Researcher: What surface of the target does this nanobody cover?

Modeller: A patch made mostly of loops, with aromatic and charged side chains, on a LuxR family transcriptional regulator from Alphaproteobacteria. All structures and binding changes here are computed, not measured.

Researcher: The target sequence is: MIIDSHCHLNMKDFNGDLTNIISNAKRNSIGGMLTISTKIDEFKSISNIAKNNENIWYSLGIHPHNVDQSINDIENVVEKYSEDKKFIGIGETGLDYFYKNTNKNLQIQSFIKHIQLSRDTNLPIIVHTREADKDTIRILKNEYNKKPFKGLIHCFTATQELANEVLKLGFFISISGIITFKNAEPLRKVVKSIPKERLLIETDAPYLSPVPLRGKRNEPANVIHTANYLASLLNIPQNDLYEQTTRNFFNLFSKAEFIK

The starting nanobody, numbered sequentially rather than by an antibody scheme, is: QWQLVESGGGLVQAGGSLRLSCTASGFTFSFRTMGWYRQTAGNEREWVAFINSRGLTKYADSVKGRFTISRDNAKNTVYLQMNSLKPEDTAVYYCATLDVYGGADDTDVIYWGQGTPVTVSS

Folding the sequences together gives this model.
């Protein structure tokens, strides 16, 4: 059994096809999925998807690309979902400096607010970082020293330094289909150094289709290609990787209940 | 089948303007990052501009302030407005579909258009 730790099942790319996508995932041994919000407007639709499907959970957060003044309301809005057993994570949040017209200060404010939410809810934080490793490390370390929290770096493409620093904080690191890409050799070297007990796997569907499915819409069923590539990269049996990453998921997301 | 069809290239005098268009079919355009690249004779293709699914943009230093990338998701079309053109902008311009999201910094292009030539005369 495999868990897709990060997908976006509410995206319009799946309109009219979502039942097929979930069914196909189950047929390909994907036993569960965590679907991730990127803004407040998505909270209701994403929670409904999780309510209607066994072993689909959700997270609530504001992606760094979507930060605006609504971050001031995030605590109150998240509170409405606190009793839902399917609400298991805070995110997607973090920093993305790739595009030059981003509001870095607002991203930092939002990221810190999500860390506080993670502490207050006892739910893991789901962190995005892109061309922002220094600030990501600084903020995570500073906030952890104030009061510890649990979390992960989603869709890891960062440096060895970021990996080392977040592992010291007890964080997990999630591997997407990027590990299969032709130009990903530097990433593969860093990933080999990560303890298998700290690894998760994900699709980031509908994005980032792994080889051999490049150019197609991604879906949770495709995480098996990433899992098999990662198992080969780490020189471990495929079933051992499936079991390890599934165990890691429930260790991190301790609120999640799997229904047999 | 994926298709990217460029148009709008041609011959223009230095200081002039052109608008390139690229119409996509065969994939879900609205969630893809789109880009423009260009290639001069004897050189590798170079990145010119990106626009992600949320409309955020990034430009190569050589074109900042002169070029504007935009998209119309209803028409499955990405545009490159090229102003204050210089002879150095002479190249074949390629539309491309990129899969750059969630912190991925993979420069792999998923699919290329056929290209449209632009010549800027002095």
């Amino acid at each position: 059994m495999i868990i897709d730790s990060h997908c976006h099942l509410n995206m319009k790319d799946f309109n009219g096809d979502l039942t097929n996508i979930i069914s196909n995932a189950k047929r390909n041994s994907i036993g569960g999925m965590l679907t991730i919000s990127t803004k407040i407007d998505e909270f209701k639709s994403i929670s409904n998807i999780a309510k209607n499907n066994e072993n689909i959970w959700y997270s609530l957060g504001i992606h760094p690309h979507n930060v605006d003044q609504s971050i001031n309301d995030i605590e109150n809005v998240v509170e409405k979902y606190s009793e839902d057993k399917k609400f298991i994570g805070i995110g997607e949040t973090g920093l993305d400096y790739f595009y030059k017209n981003t509001n870095k200060n607002l991203q930092i404010q939002s990221f810190i607010k999500h860390i506080q939410l993670s502490r207050d809810t006892n739910l893991p934080i789901i962190v995005h970082t892109r061309e922002a490793d220094k600030d990501t490390i600084r903020i995570l370390k500073n906030e952890y020293n104030k009061k510890p929290f649990k979390g992960l770096i989603h869709c890891f493409t960062a440096t060895q330094e970021l990996a080392n620093e977040v592992l010291k904080l007890g964080f997990f690191i999630s591997i997407s289909g990027i590990i299969t890409f032709k130009n990903a050799e530097p990433l593969r070297k860093v990933v080999k150094s990560i303890p298998k007990e700290r690894l998760l796997i994900e699709t980031d569907a509908p994005y980032l289709s792994p080889v051999p499915l490049r150019g197609k819409r991604n879906e949770p069923a495709n995480v098996i290609h990433t899992a098999n590539y990662l198992a080969s990269l780490l020189n471990i049996p495929q079933n051992d990787l499936y079991e390890q990453t599934t165990r890691n998921f429930f260790n991190l997301f301790s609120k999640a209940e799997f229904i047999k | 089948q994926w298709q990217l069809v460029e148009s709008g290239g041609g011959l223009v005098q230095a200081g002039g303007s052109l608008r390139l268009s690229c119409t996509a079919s065969g994939f879900t355009f609205s969630f893809r990052t789109m880009g423009w690249y260009r290639q001069t004779a004897g050189n590798e293709r170079e990145w010119v501009a990106f626009i992600n699914s949320r409309g955020l943009t990034k430009y190569a230093d050589s074109v900042k302030g002169r070029f504007t990338i935009s998209r119309d998701n209803a028409k499955n079309t990405v545009y490159l407005q090229m102003n204050s053109l210089k002879p150095e902008d002479t190249a074949v311009y390629y539309c491309a579909t990129l899969d750059v999201y969630g912190g991925a910094d993979d420069t792999d292009v998923i699919y290329w258009g056929q290209g449209t030539p632009v010549t800027v005369s002095s």

What comes of changing aspartate 99 to arginine in CDR3?

Modeller: Predicted affinity is lower than for the template, meaning the best design so far. Asp99 forms a salt bridge with the target's Arg214 and a hydrogen bond to its Leu208 backbone. Arginine might repel Arg214, but this candidate cannot be placed reliably.

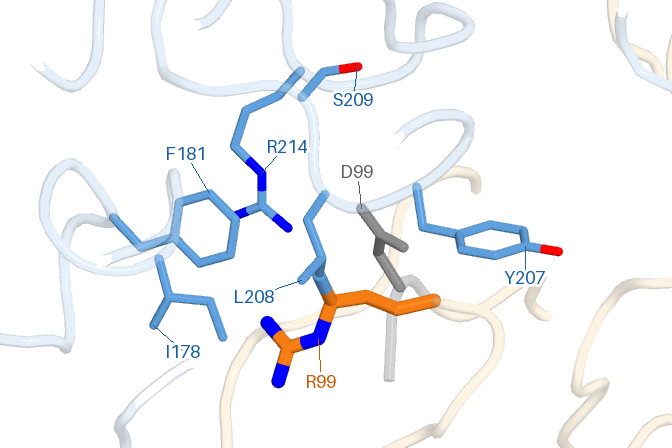
Aspartate 99 to arginine, with the old side chain gray, the new one orange, and target residues including Leu208 and Arg214 blue. Only one of the repeated predictions is pictured each time, with dashes for its possible hydrogen bonds; the description keeps to bonds found in a majority of the models.

Researcher: And aspartate 99 to glutamine with glycine 102 to isoleucine, both in CDR3?

Modeller: The pair is predicted to impair binding. Glutamine lacks the charge for that salt bridge, while Gly102 has no stable contact to lose. The new arrangement is uncertain, and neither change can be blamed alone.

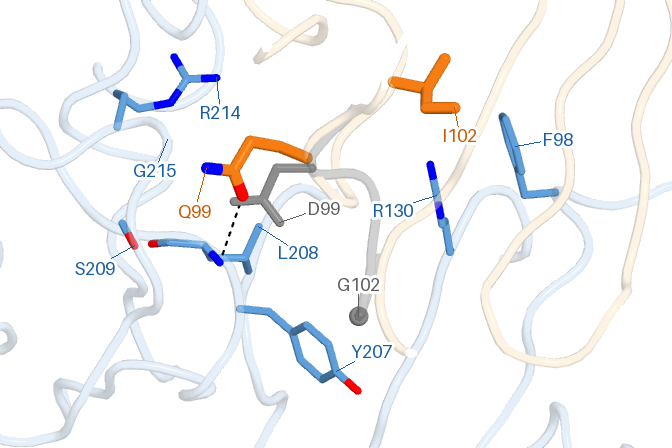
Aspartate 99 to glutamine and glycine 102 to isoleucine, with target Phe98, Arg130 and Arg214.

Researcher: What about phenylalanine 31 to histidine in CDR1 and asparagine 52 to proline in CDR2?

Modeller: This candidate underperforms in silico, so the starting design remains the template. Phe31 rests against the target's Asp13, Pro206 and Tyr207, and Asn52 against its Tyr99. Histidine is more polar and proline restricts the backbone, but without a dependable structure those explanations are guesses.

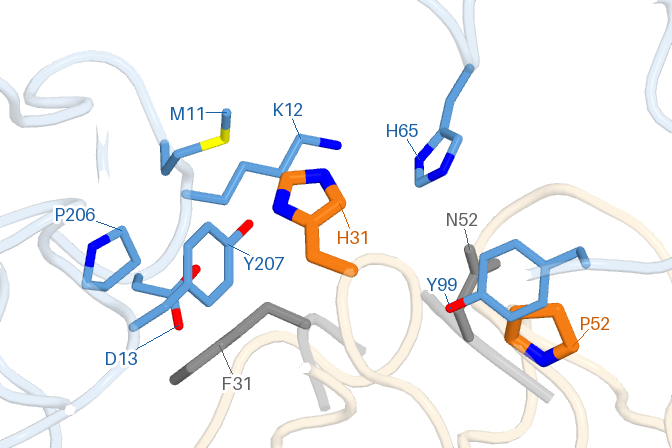
Phenylalanine 31 to histidine and asparagine 52 to proline, with target Asp13, Tyr99 and Tyr207.

Researcher: Aspartate 108 to glutamate, in CDR3?

Modeller: Predicted affinity increases greatly, and this becomes the template. Asp108 only hydrogen-bonds to the target's Asn183. Glutamate, one carbon longer, keeps that bond, adds bonds to the backbone of target Lys182 and Asn183, and reaches Phe181 and Arg214.

The nanobody also shifts. Its Val100 meets target Phe98, and its Tyr101 engages target Thr157 and Phe181, although its Trp2 loses a hydrogen bond to target Gly215. The gain may owe much to this repositioning.

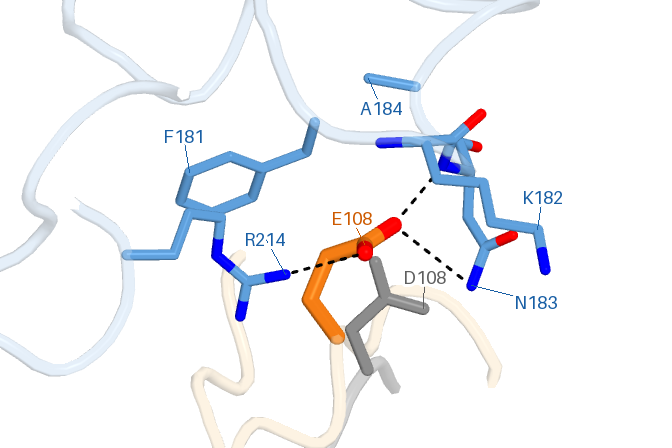
Aspartate 108 to glutamate, with target Phe181, Lys182, Asn183 and Arg214.

Researcher: How do tyrosine 101 to tryptophan and threonine 107 to valine fare in that loop?

Modeller: Together they are predicted to improve binding, and both carry forward. Trp101 retains tyrosine's contacts with the target's Thr157, Ile178 and Phe181, trading a hydrogen bond to Asn183 for packing against Asn183 and Ala184. Val107 preserves a backbone bond to Asn183, while the binder's Glu108 loses some contacts. The larger ring plausibly fills the site better, though its effect isn't isolated.

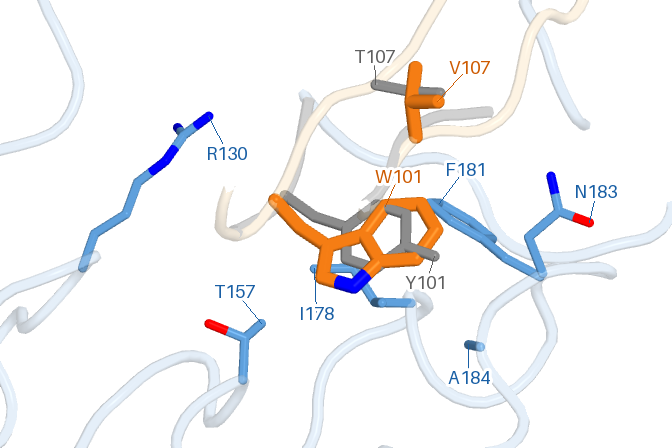
Tyrosine 101 to tryptophan and threonine 107 to valine, with target Ile178, Phe181, Asn183 and Ala184.

Researcher: Phenylalanine 31 to isoleucine, with arginine 54 to glutamate in CDR2?

Modeller: Predicted affinity is higher, and the template takes both. Ile31 touches the target's Asp13, Tyr207 and Arg217, as phenylalanine does by now, and adds Pro206. Glu54 hydrogen-bonds to target His65, which arginine only grazes. The binder's Ser30 also bonds to Asp13, and its Glu108 recovers some contacts, so the benefit may have several sources.

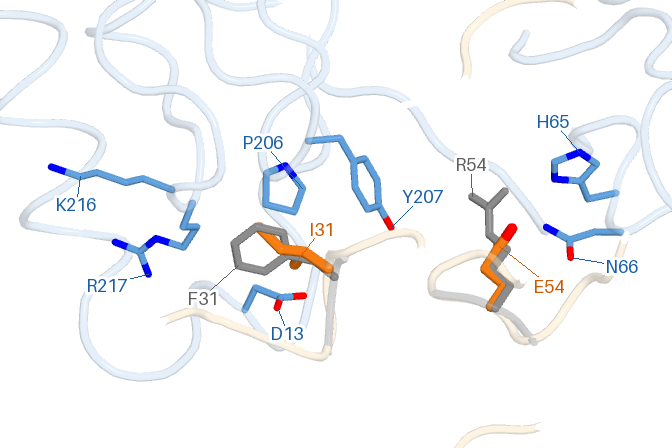
Phenylalanine 31 to isoleucine and arginine 54 to glutamate, with target Asp13, His65, Pro206 and Tyr207.

Researcher: Valine 100 to leucine and alanine 104 to valine, in CDR3?

Modeller: Predicted affinity is about the same, so neither is kept. Val104 sits more fully against the target's Phe98, but the binder's Phe50 loses that ring, and position 100 loses its backbone bond to target Arg130. Gains and losses may cancel.

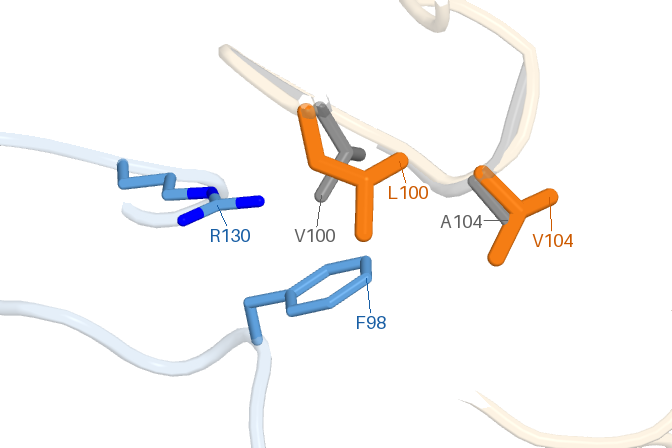
Valine 100 to leucine and alanine 104 to valine, with target Phe98 and Arg130.

Researcher: What does changing glutamate 108 back to aspartate do?

Modeller: It leaves predicted affinity essentially unchanged, and Glu108 stays. Aspartate gives up the target's Lys182 and Asn183 but keeps Phe181 and the salt bridge that glutamate now makes with Arg214. Charge may matter more than length in this template, though the contacts don't fully explain the contrast with the earlier gain.

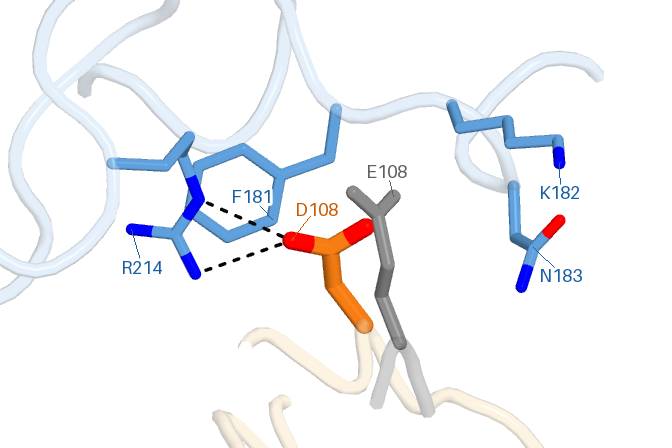
Glutamate 108 to aspartate, with target Phe181, Lys182, Asn183 and Arg214.

Researcher: Threonine 28 to asparagine, in CDR1?

Modeller: The candidate roughly matches the template in silico and is set aside. Thr28 brushes the target's Asp13 and Arg217; asparagine hydrogen-bonds to Asp13, perhaps merely replacing bonds to water.

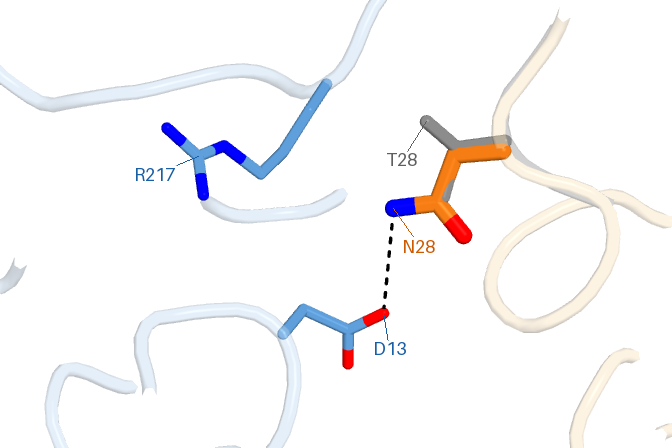
Threonine 28 to asparagine, with target Asp13 and Arg217.

Researcher: Isoleucine 31 to tyrosine, plus glycine 103 to aspartate in CDR3?

Modeller: Predicted affinity decreases. Tyr31 gains a bond to the target's Arg217 backbone but loses Pro206. Gly103 bonds through its backbone to target Glu131, whereas aspartate puts a negative charge beside that acid. Repulsion is plausible, but either change could be responsible.

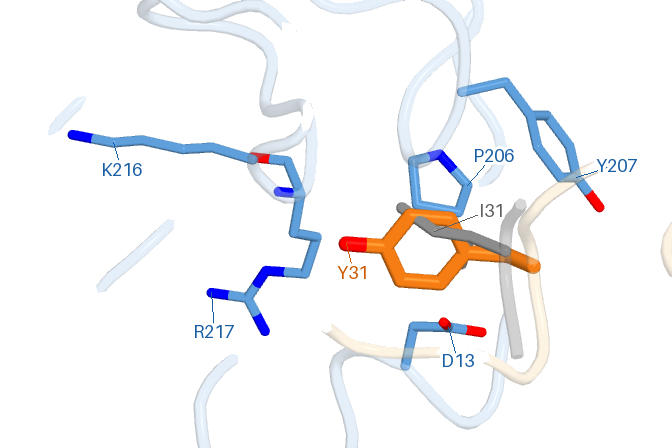
Isoleucine 31 to tyrosine, with target Asp13, Pro206, Tyr207 and Arg217.

Researcher: And glycine 103 to serine alone?

Modeller: No real change in binding is predicted, so glycine remains. Serine loses the bond to target Glu131, while the binder's Asn52 gains one to target Tyr99. The Glu131 bond therefore seems dispensable or replaceable.

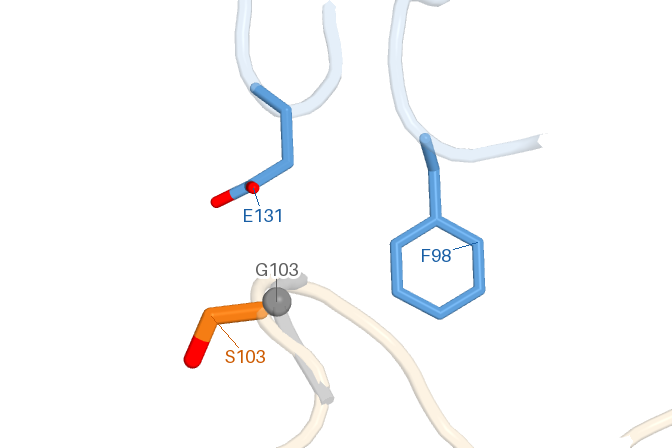
Glycine 103 to serine, with target Phe98 and Glu131.

Researcher: Leucine 56 to threonine in CDR2, with glutamate 108 to glutamine?

Modeller: Predicted affinity is far lower. Gln108 replaces the salt bridge to target Arg214 with a hydrogen bond and leaves Phe181 and Lys182. Thr56 keeps the target's Tyr99 but loses His65, as does the binder's Glu54. Both lost charge and lost packing may contribute.

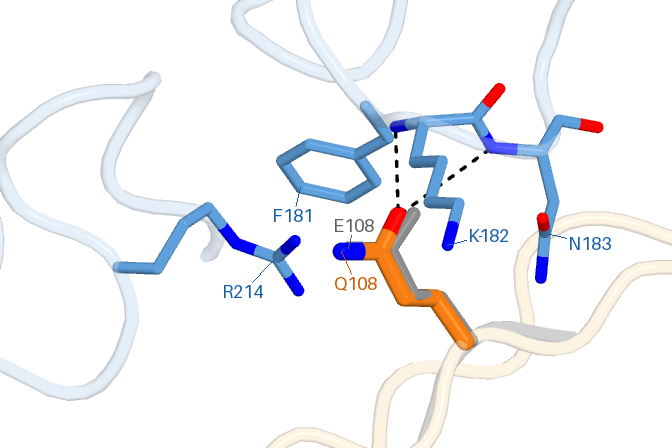
Glutamate 108 to glutamine, with target Phe181, Asn183 and Arg214.

Researcher: What about isoleucine 31 to valine and tryptophan 101 to phenylalanine?

Modeller: They are predicted to impair binding severely. Val31 no longer reaches the target's Arg217, and Phe101 stops packing against its Thr157 and Ala184, though the backbone bond to Thr157 survives. The binder's Glu108 also loses its salt bridge. Together, the smaller side chains probably underfill the interface.

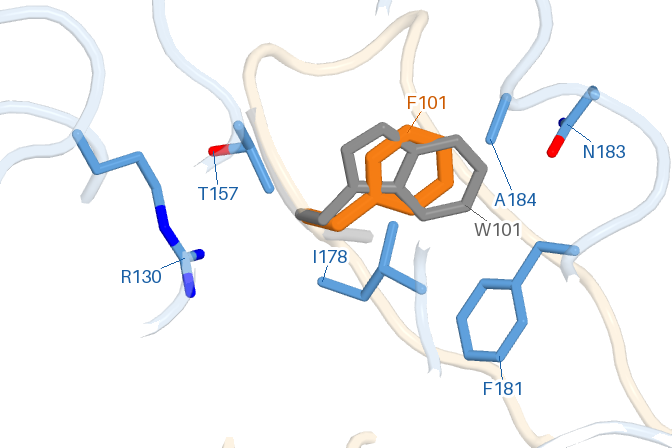
Tryptophan 101 to phenylalanine, with target Thr157, Ile178, Phe181 and Ala184.

Researcher: Asparagine 52 to glutamate with glutamate 108 to arginine?

Modeller: This candidate underperforms in silico by a wide margin. Glu52 adds a hydrogen bond to the target's Tyr99 and a salt bridge to its Arg130, but CDR2 loses its hold on target Lys100 and its bond to His65. Arg108 sets a positive charge beside target Arg214, probably turning attraction into repulsion.

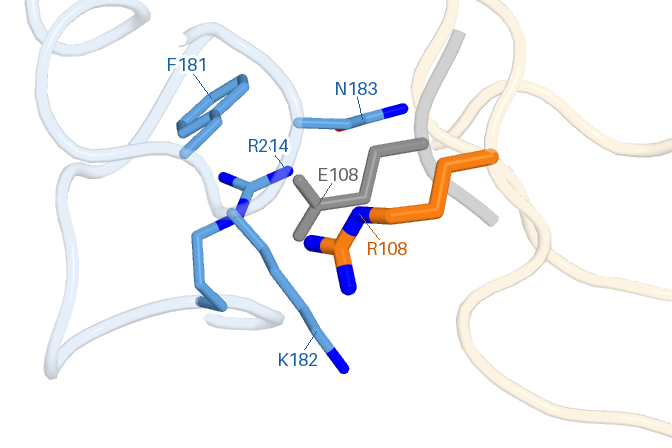
Glutamate 108 to arginine, with target Asn183 and Arg214.

Researcher: Which design is best overall?

Modeller: The template carrying Ile31, Glu54, Trp101, Val107 and Glu108, with far higher predicted affinity than the start and a confidently modelled interface: QWQLVESGGGLVQAGGSLRLSCTASGFTFSIRTMGWYRQTAGNEREWVAFINSEGLTKYADSVKGRFTISRDNAKNTVYLQMNSLKPEDTAVYYCATLDVWGGADDVEVIYWGQGTPVTVSS

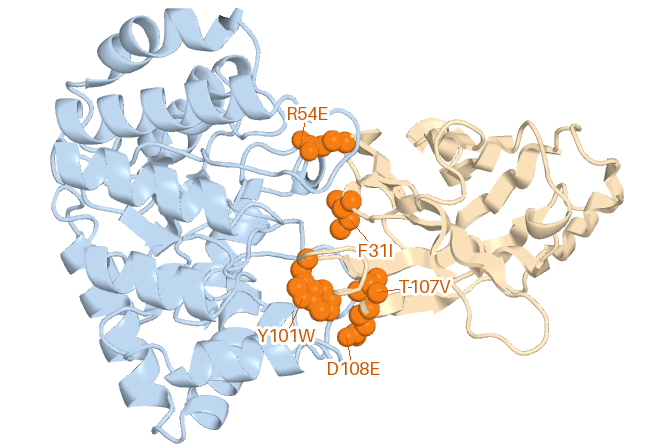
The whole complex, with the target pale blue, the binder pale orange and side chains differing from the start as orange spheres.

Researcher: So what does this target want from a binder?

Modeller: The predictions favor acids at binder positions 99 and 108, both paired with the target's Arg214. They favor a large aromatic at 101 against target Ile178, Phe181 and Ala184, and isoleucine at 31 spanning target Pro206, Tyr207 and Arg217. In CDR2, the preferred design offers target His65 a hydrogen-bond partner at 54 and a hydrophobic neighbor at 56.

They argue against arginine near target Arg214, an acid beside its Glu131, and smaller side chains at binder positions 31, 56 and 101. Much of this rests on paired changes, and an extra hydrogen bond alone need not raise predicted affinity.